A nanobody against a FeoA domain protein from Nostocales

The site on this FeoA domain protein poses a mixed chemical problem. Its helices, strand and loops place nonpolar side chains among acidic and basic ones, so a binder must cover oily surface without stranding charges or backbone groups away from water.

Target sequence: MFTPFTIKGCSLELLKHGEQGIVAFCKIPDEKCRQELIAMGISVGTSITVKEKFPTFQIEVNNISFSIDKEIARVIYVRILDI

Starting nanobody (VHH): QVQLQESGGGLVQAGGSLRLSCTTSGFTSSIVLVSWFRQAPGEEREFVGAISTFMGRTDYADSVKGRFTISRDNAKNTFYLQMNSLKTEDTAVYYCAAKDGSRSLRFGYNDYWGQGTQVTVSS

A model of the two together, with the target as the first chain:
Amino acid sequence: MFTPFTIKGCSLELLKHGEQGIVAFCKIPDEKCRQELIAMGISVGTSITVKEKFPTFQIEVNNISFSIDKEIARVIYVRILDI
Amino acid sequence: QVQLQESGGGLVQAGGSLRLSCTTSGFTSSIVLVSWFRQAPGEEREFVGAISTFMGRTDYADSVKGRFTISRDNAKNTFYLQMNSLKTEDTAVYYCAAKDGSRSLRFGYNDYWGQGTQVTVSS
């Protein structure tokens, strides 16, 4: 049974150091957004861990670390994993 | 440092086929995406397609879907653009470009660019 009240999401930019999310959608999908998702191996359902937010926004996807601009982090929306 | 070099351009009749190559050299292990772009005289550079280096996923501009295919030969550090059913509108200088995953990724930005190869499609 699904309840909408248990689903929480936010842009990737809002996750804290060490937090993990599951990609739900890209807010403004265009060629440039698709290219960034493909470059990082990101699709709907991909798990992303925020490694650092300063001095640059760093994430881990499939055991690979990427440094990304905050503009990219803002358009990736994730579901927050409950622990 | 990474270098990219395109080859395989030339003159081809409409309806024909041509295969471009993008050969990569240097420290290429951190490259996460290879893309093809094209630019006709007096026009802005246009995205053609891209391939992920570690996952092999591809994406194409609508104008070339079904006609162009990007592939990789890992043993040769070479990426290919197979162009079929060519049209006169496909006439352009074709560039390959790469994103380095060890550098900060930015929308629409590529860290390395080739010098380009001319493709001319005659009627």

All structures and binding effects here are computed estimates, which only experiment could confirm. Numbering runs sequentially along each chain, and every mutation is in the binder.

Initially, the binder's CDR1 and framework F47 lie along the target helix spanning E31 to M40. CDR2 meets that helix and the following loop, while CDR3 reaches between the helix and target residues S67 to V75. This design is the first running best.

(1) The first mutant combines D59S and F107N. Binder D59, in CDR2, forms a salt bridge with target R34 and touches I38; binder F107, in CDR3, nestles among target K32, C33, E36, E71, I72 and V75. Relative to the running best, predicted binding deteriorates sharply. No reliable pose emerges. Losing either the charge pair or the ring could be responsible.

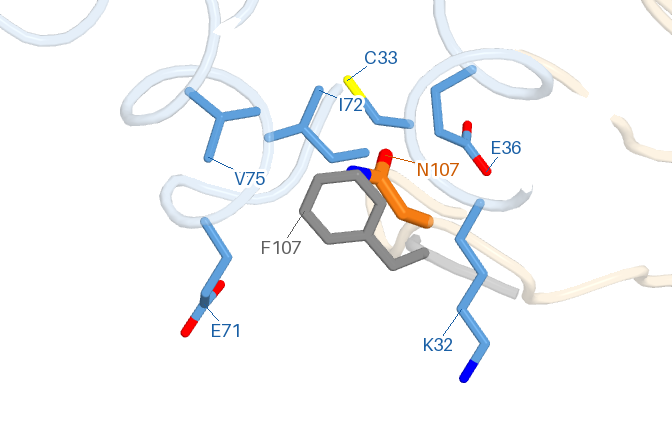
F107N laid onto the earlier design's pose, with the old side chain gray, the new one orange, and target K32, C33, E36, E71, I72 and V75 blue. Each close-up shows one of several predicted models, with close polar atoms joined by dashes; the discussion ignores those that don't recur across predictions.

(2) Here F107D is examined alone, replacing the ring in that same pocket with a carboxylate. Modelled binding is greatly diminished. The new contacts are uncertain, but aspartate probably leaves nonpolar surface uncovered while bringing negative charge near target E36 and E71.

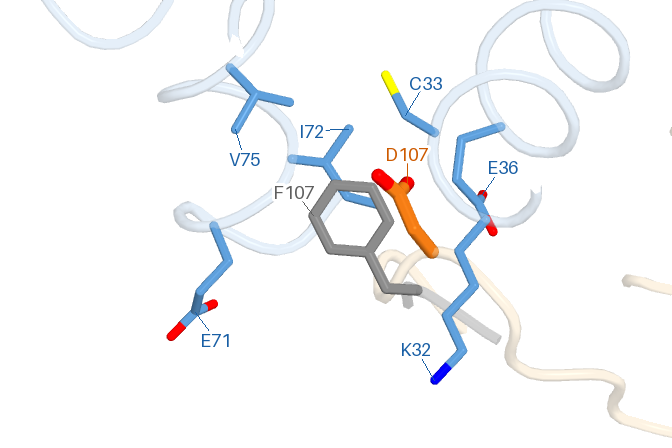
F107D laid onto the earlier design's pose, among target K32, C33, E36, E71, I72 and V75.

(3) R103G removes a CDR3 side chain that only grazes target S67. In this model, it appears to leave the binder far worse at binding. The mutant has no dependable pose, and so slight an original contact does not explain the loss. Glycine may loosen the loop, or the positive charge may matter near an acidic surface.

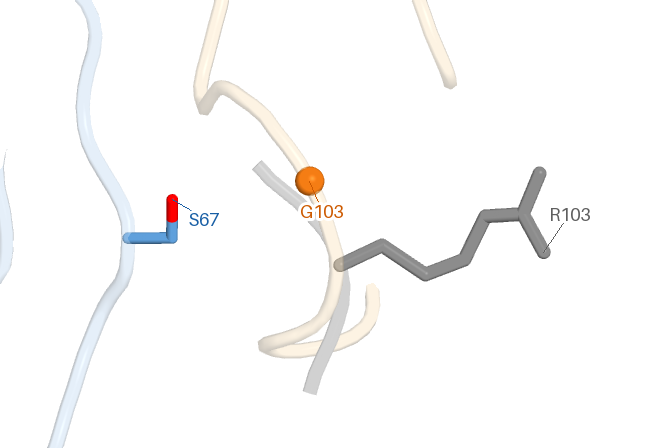
R103G beside target S67.

(4) R103G now accompanies R57F, which replaces a CDR2 arginine hydrogen-bonded to the backbone of target I42. The takeaway is that predicted binding deteriorates severely. The placement is unresolved. Phenylalanine cannot supply that side-chain bond, but R103G is so costly alone that the effect of R57F remains unknown.

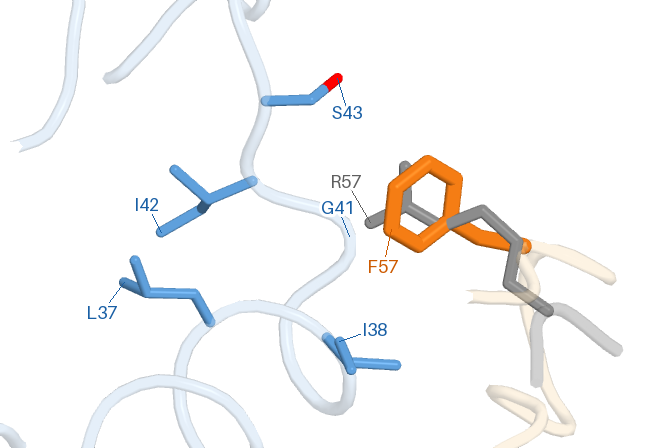
R57F near target L37, I38, G41, I42 and S43.

(5) F107A cuts the pocket-filling side chain to a methyl group, and G108S enlarges its neighbour, which brushes target K32 and E36. Against the running best, computed binding falls steeply. No trustworthy geometry results. An underfilled pocket is a plausible cause, although serine might also disturb the loop.

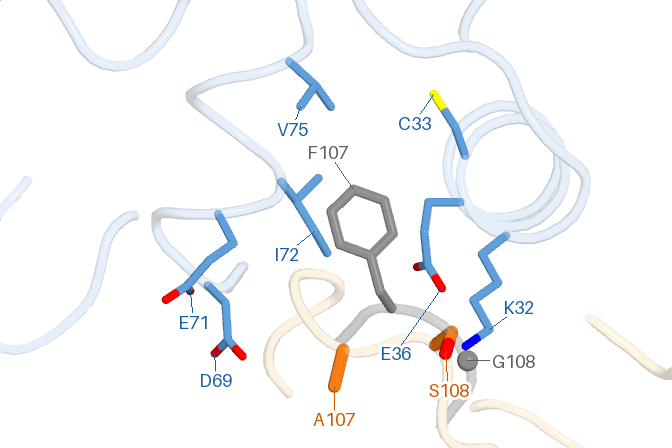
F107A and G108S laid onto the earlier design's pose, near target residues including K32, E36 and I72.

(6) Next F107V is examined, putting a small, branched hydrocarbon where the ring meets target I72 and V75. Predicted binding is diminished. Although its contacts cannot be assigned, valine costs less than aspartate, suggesting that nonpolar character helps but needs sufficient reach.

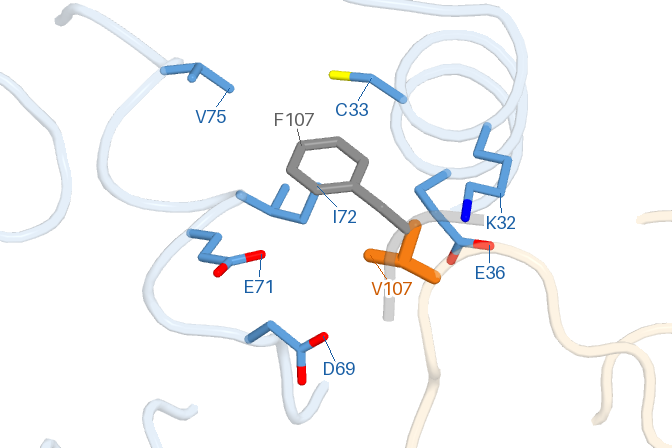
F107V among target K32, C33, E36, D69, E71, I72 and V75.

(7) D59W replaces the partner of target R34, while S104H changes a CDR3 serine resting against target S67. In the model, the pair appears to leave the binder worse at binding. The pose is uncertain. Loss of the salt bridge is a reasonable suspect, but the histidine's share cannot be separated.

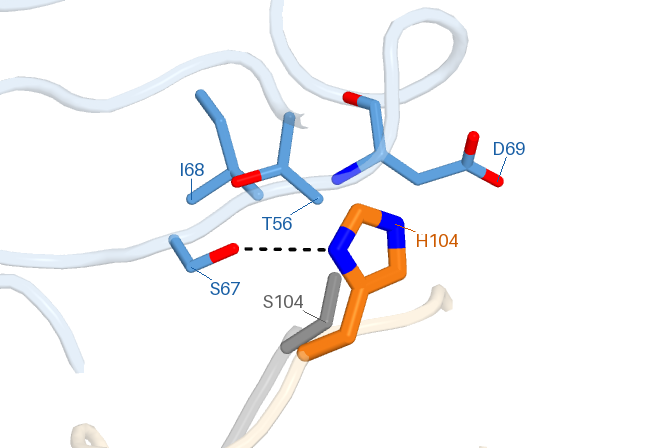
S104H near target T56, S67, I68 and D69.

(8) D59E lengthens the acid facing target R34, and F107W enlarges the ring lying between target K32 and I72. The computed verdict is that binding deteriorates greatly. No convincing complex is obtained. Both mutations preserve chemical class, which suggests that size or shape matters at one position or both.

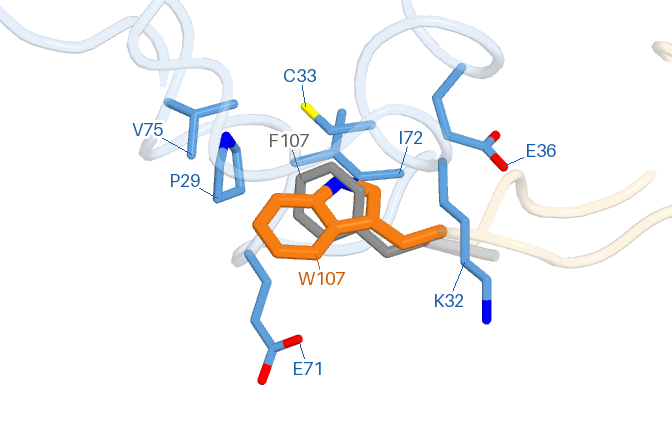
F107W among target P29, K32, C33, E36, E71, I72 and V75.

(9) This mutant carries F54I and L105R. Binder F54, in CDR2, touches target I64; binder L105, in CDR3, lies against target M40 and I68 and forms backbone hydrogen bonds with S67 and D69. Relative to the running best, still the starting design, predicted binding deteriorates sharply. The new arrangement is undetermined. Forcing a charge against nonpolar residues is probably costly, though F54I may contribute.

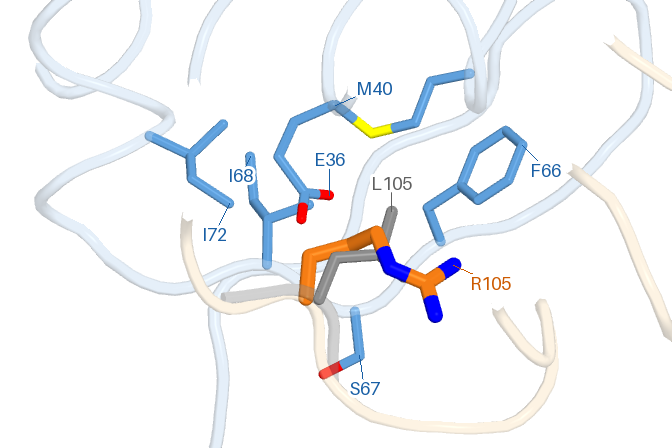
L105R near target E36, M40, F66, S67, I68 and I72.

(10) Here S104T is examined, adding a methyl group to the serine beside target S67. Modelled binding is greatly enhanced, and this mutant becomes the running best. T104 hydrogen-bonds to target S67 and extends its contact to I68 and D69. The added bulk probably covers more surface, and branching may favor the extended backbone through which neighbouring binder L105 pairs with the target.

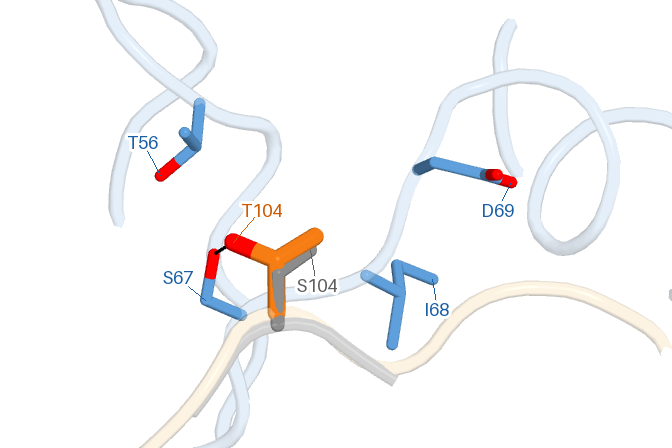
S104T beside target T56, S67, I68 and D69.

(11) T104R exchanges that threonine, with its hydrogen bond to target S67, for a long cation. In this model, the binder appears about as good at binding as before. R104 touches target I68 and forms a salt bridge with D69, but the S67 contacts disappear, as does that between binder D59 and target I38. Gains and losses seem to balance, and T104 is retained.

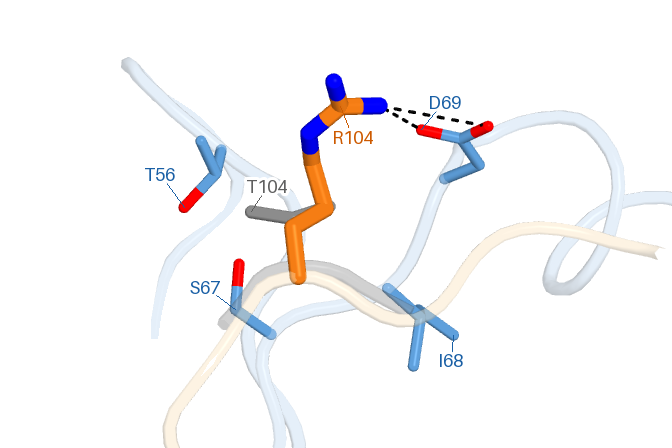
T104R beside target T56, S67, I68 and D69.

(12) L105G removes the side chain lying against target M40 and I68, while G108T alters a glycine whose backbone now hydrogen-bonds to target E36. The upshot is a large loss of predicted binding. With no reliable pose, lost nonpolar contact, a looser backbone and crowding by threonine all remain possible causes.

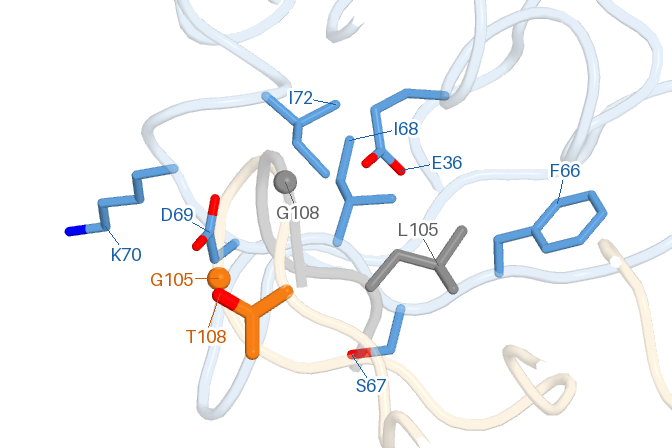
L105G and G108T laid onto the earlier design's pose, near target residues including E36, S67, I68 and D69.

(13) M55S in CDR2 and N110Y in CDR3 change residues that have no consistent target contact in the running best. Relative to that design, predicted binding improves, and both mutations are carried forward. Y110 hydrogen-bonds to target Q35, S55 finds no steady partner, and binder S52 eases away from target I38. Tyrosine's longer reach may explain the gain, but neither mutation is tested alone.

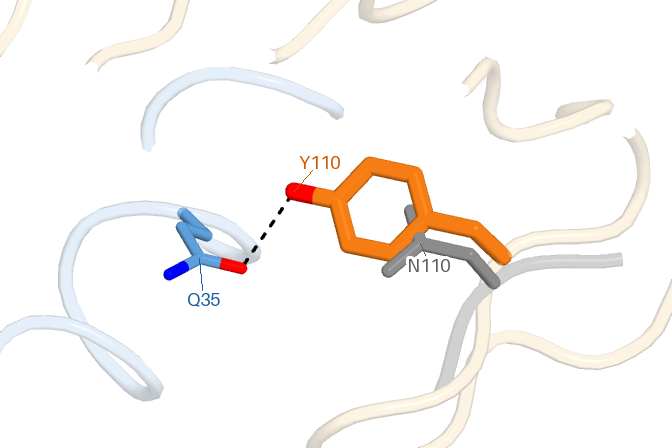
N110Y beside target Q35.

(14) Now S30E and G101A are examined. Binder S30, in CDR1, has no regular partner, and G101, in CDR3, skims target S65 and F66. Computed binding is essentially unaffected, so neither is kept. A101 settles against target F66 while E30 remains unengaged, suggesting that an added contact need not bring a net benefit.

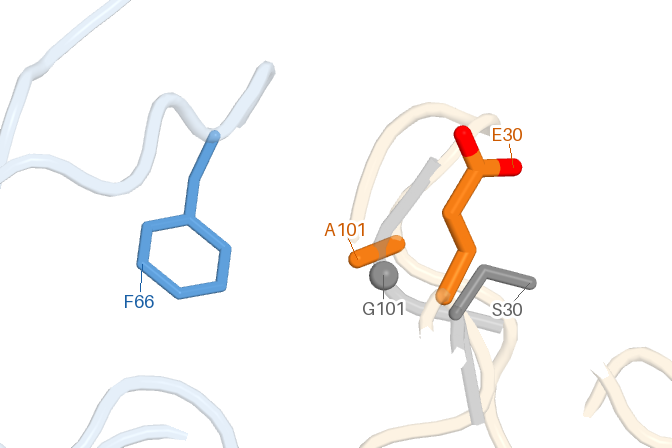
G101A and S30E, shown with target F66.

(15) S52G removes a CDR2 side chain lightly touching target I38, and T104V swaps the hydroxyl bonded to target S67 for a methyl group. In this model, the pair appears to leave the binder better at binding, and it becomes the running best. V104 rests against target S67 and I68 without the hydrogen bond. G52 still grazes target I38, while binder D59 loses contact with that residue. The hydroxyl seems dispensable here, though the gain could come from either mutation.

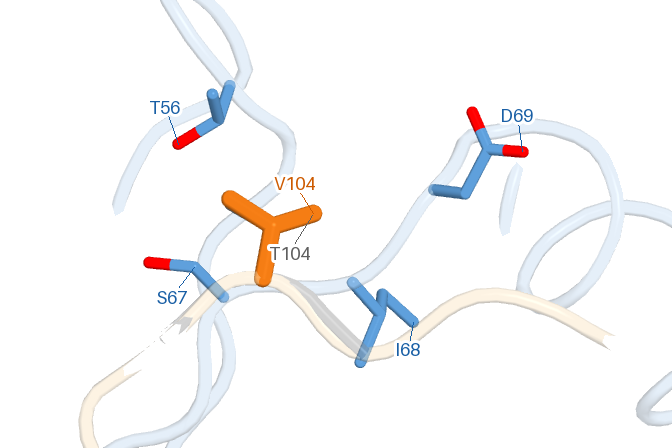
T104V beside target T56, S67, I68 and D69.

(16) L33I reshapes a CDR1 residue touching target Q35, I38 and A39, while F107M puts a flexible thioether in the ring's pocket. The takeaway is that predicted binding holds about steady, and the running best stands. I33 keeps the same partners. M107 retains target K32, E71, I72 and V75, gives up C33 and E36, and adds a backbone hydrogen bond to D69. Target E36 gains a bond from the backbone of binder G108 but loses close packing with binder K99. Methionine plausibly has enough nonpolar length to stand in for phenylalanine.

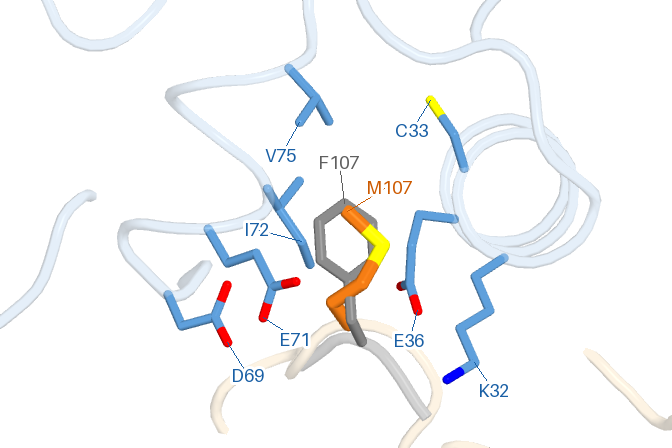
F107M among target K32, C33, E36, D69, E71, I72 and V75.

The best design overall is mutant 15, which differs from the start by S52G, M55S, S104V and N110Y and is predicted to bind far better.

Final sequence: QVQLQESGGGLVQAGGSLRLSCTTSGFTSSIVLVSWFRQAPGEEREFVGAIGTFSGRTDYADSVKGRFTISRDNAKNTFYLQMNSLKTEDTAVYYCAAKDGSRVLRFGYYDYWGQGTQVTVSS

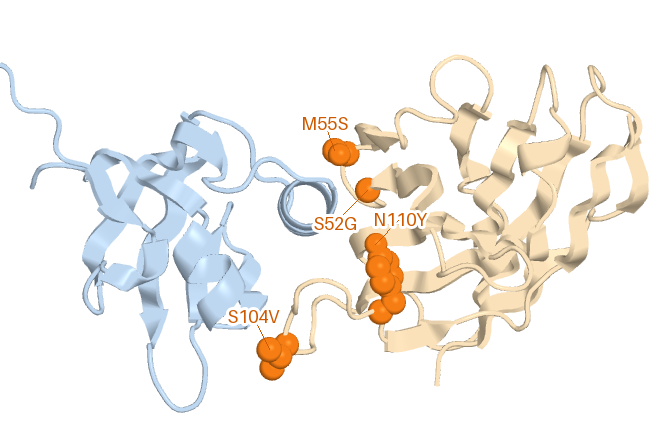
The final complex, with the target pale blue, the binder pale orange, and side chains that differ from the start as orange spheres.

The predictions favor a binder whose CDR3 lays well-sized nonpolar side chains against this target. Position 107 suits phenylalanine, with methionine tolerated alongside L33I. Leucine at 105 covers target M40 and I68 while its backbone pairs with S67 and D69. At 104, the favored designs all reach target I68, using threonine, arginine or, together with G52, valine.

Around this core, binder V32, L33 and F47 cover the target helix, and polar groups find partners: binder D59 with target R34, K99 with target E36, R57 with the backbone of target I42, and Y110 with target Q35. Their individual contributions are not isolated. The predictions argue most directly against a short or acidic residue at 107 and against glycine at 103, despite the arginine's scant contact. Tryptophan at 107 and replacements of binder F54, R57, D59, L105 or G108 also warrant caution, although that evidence comes only from paired mutations.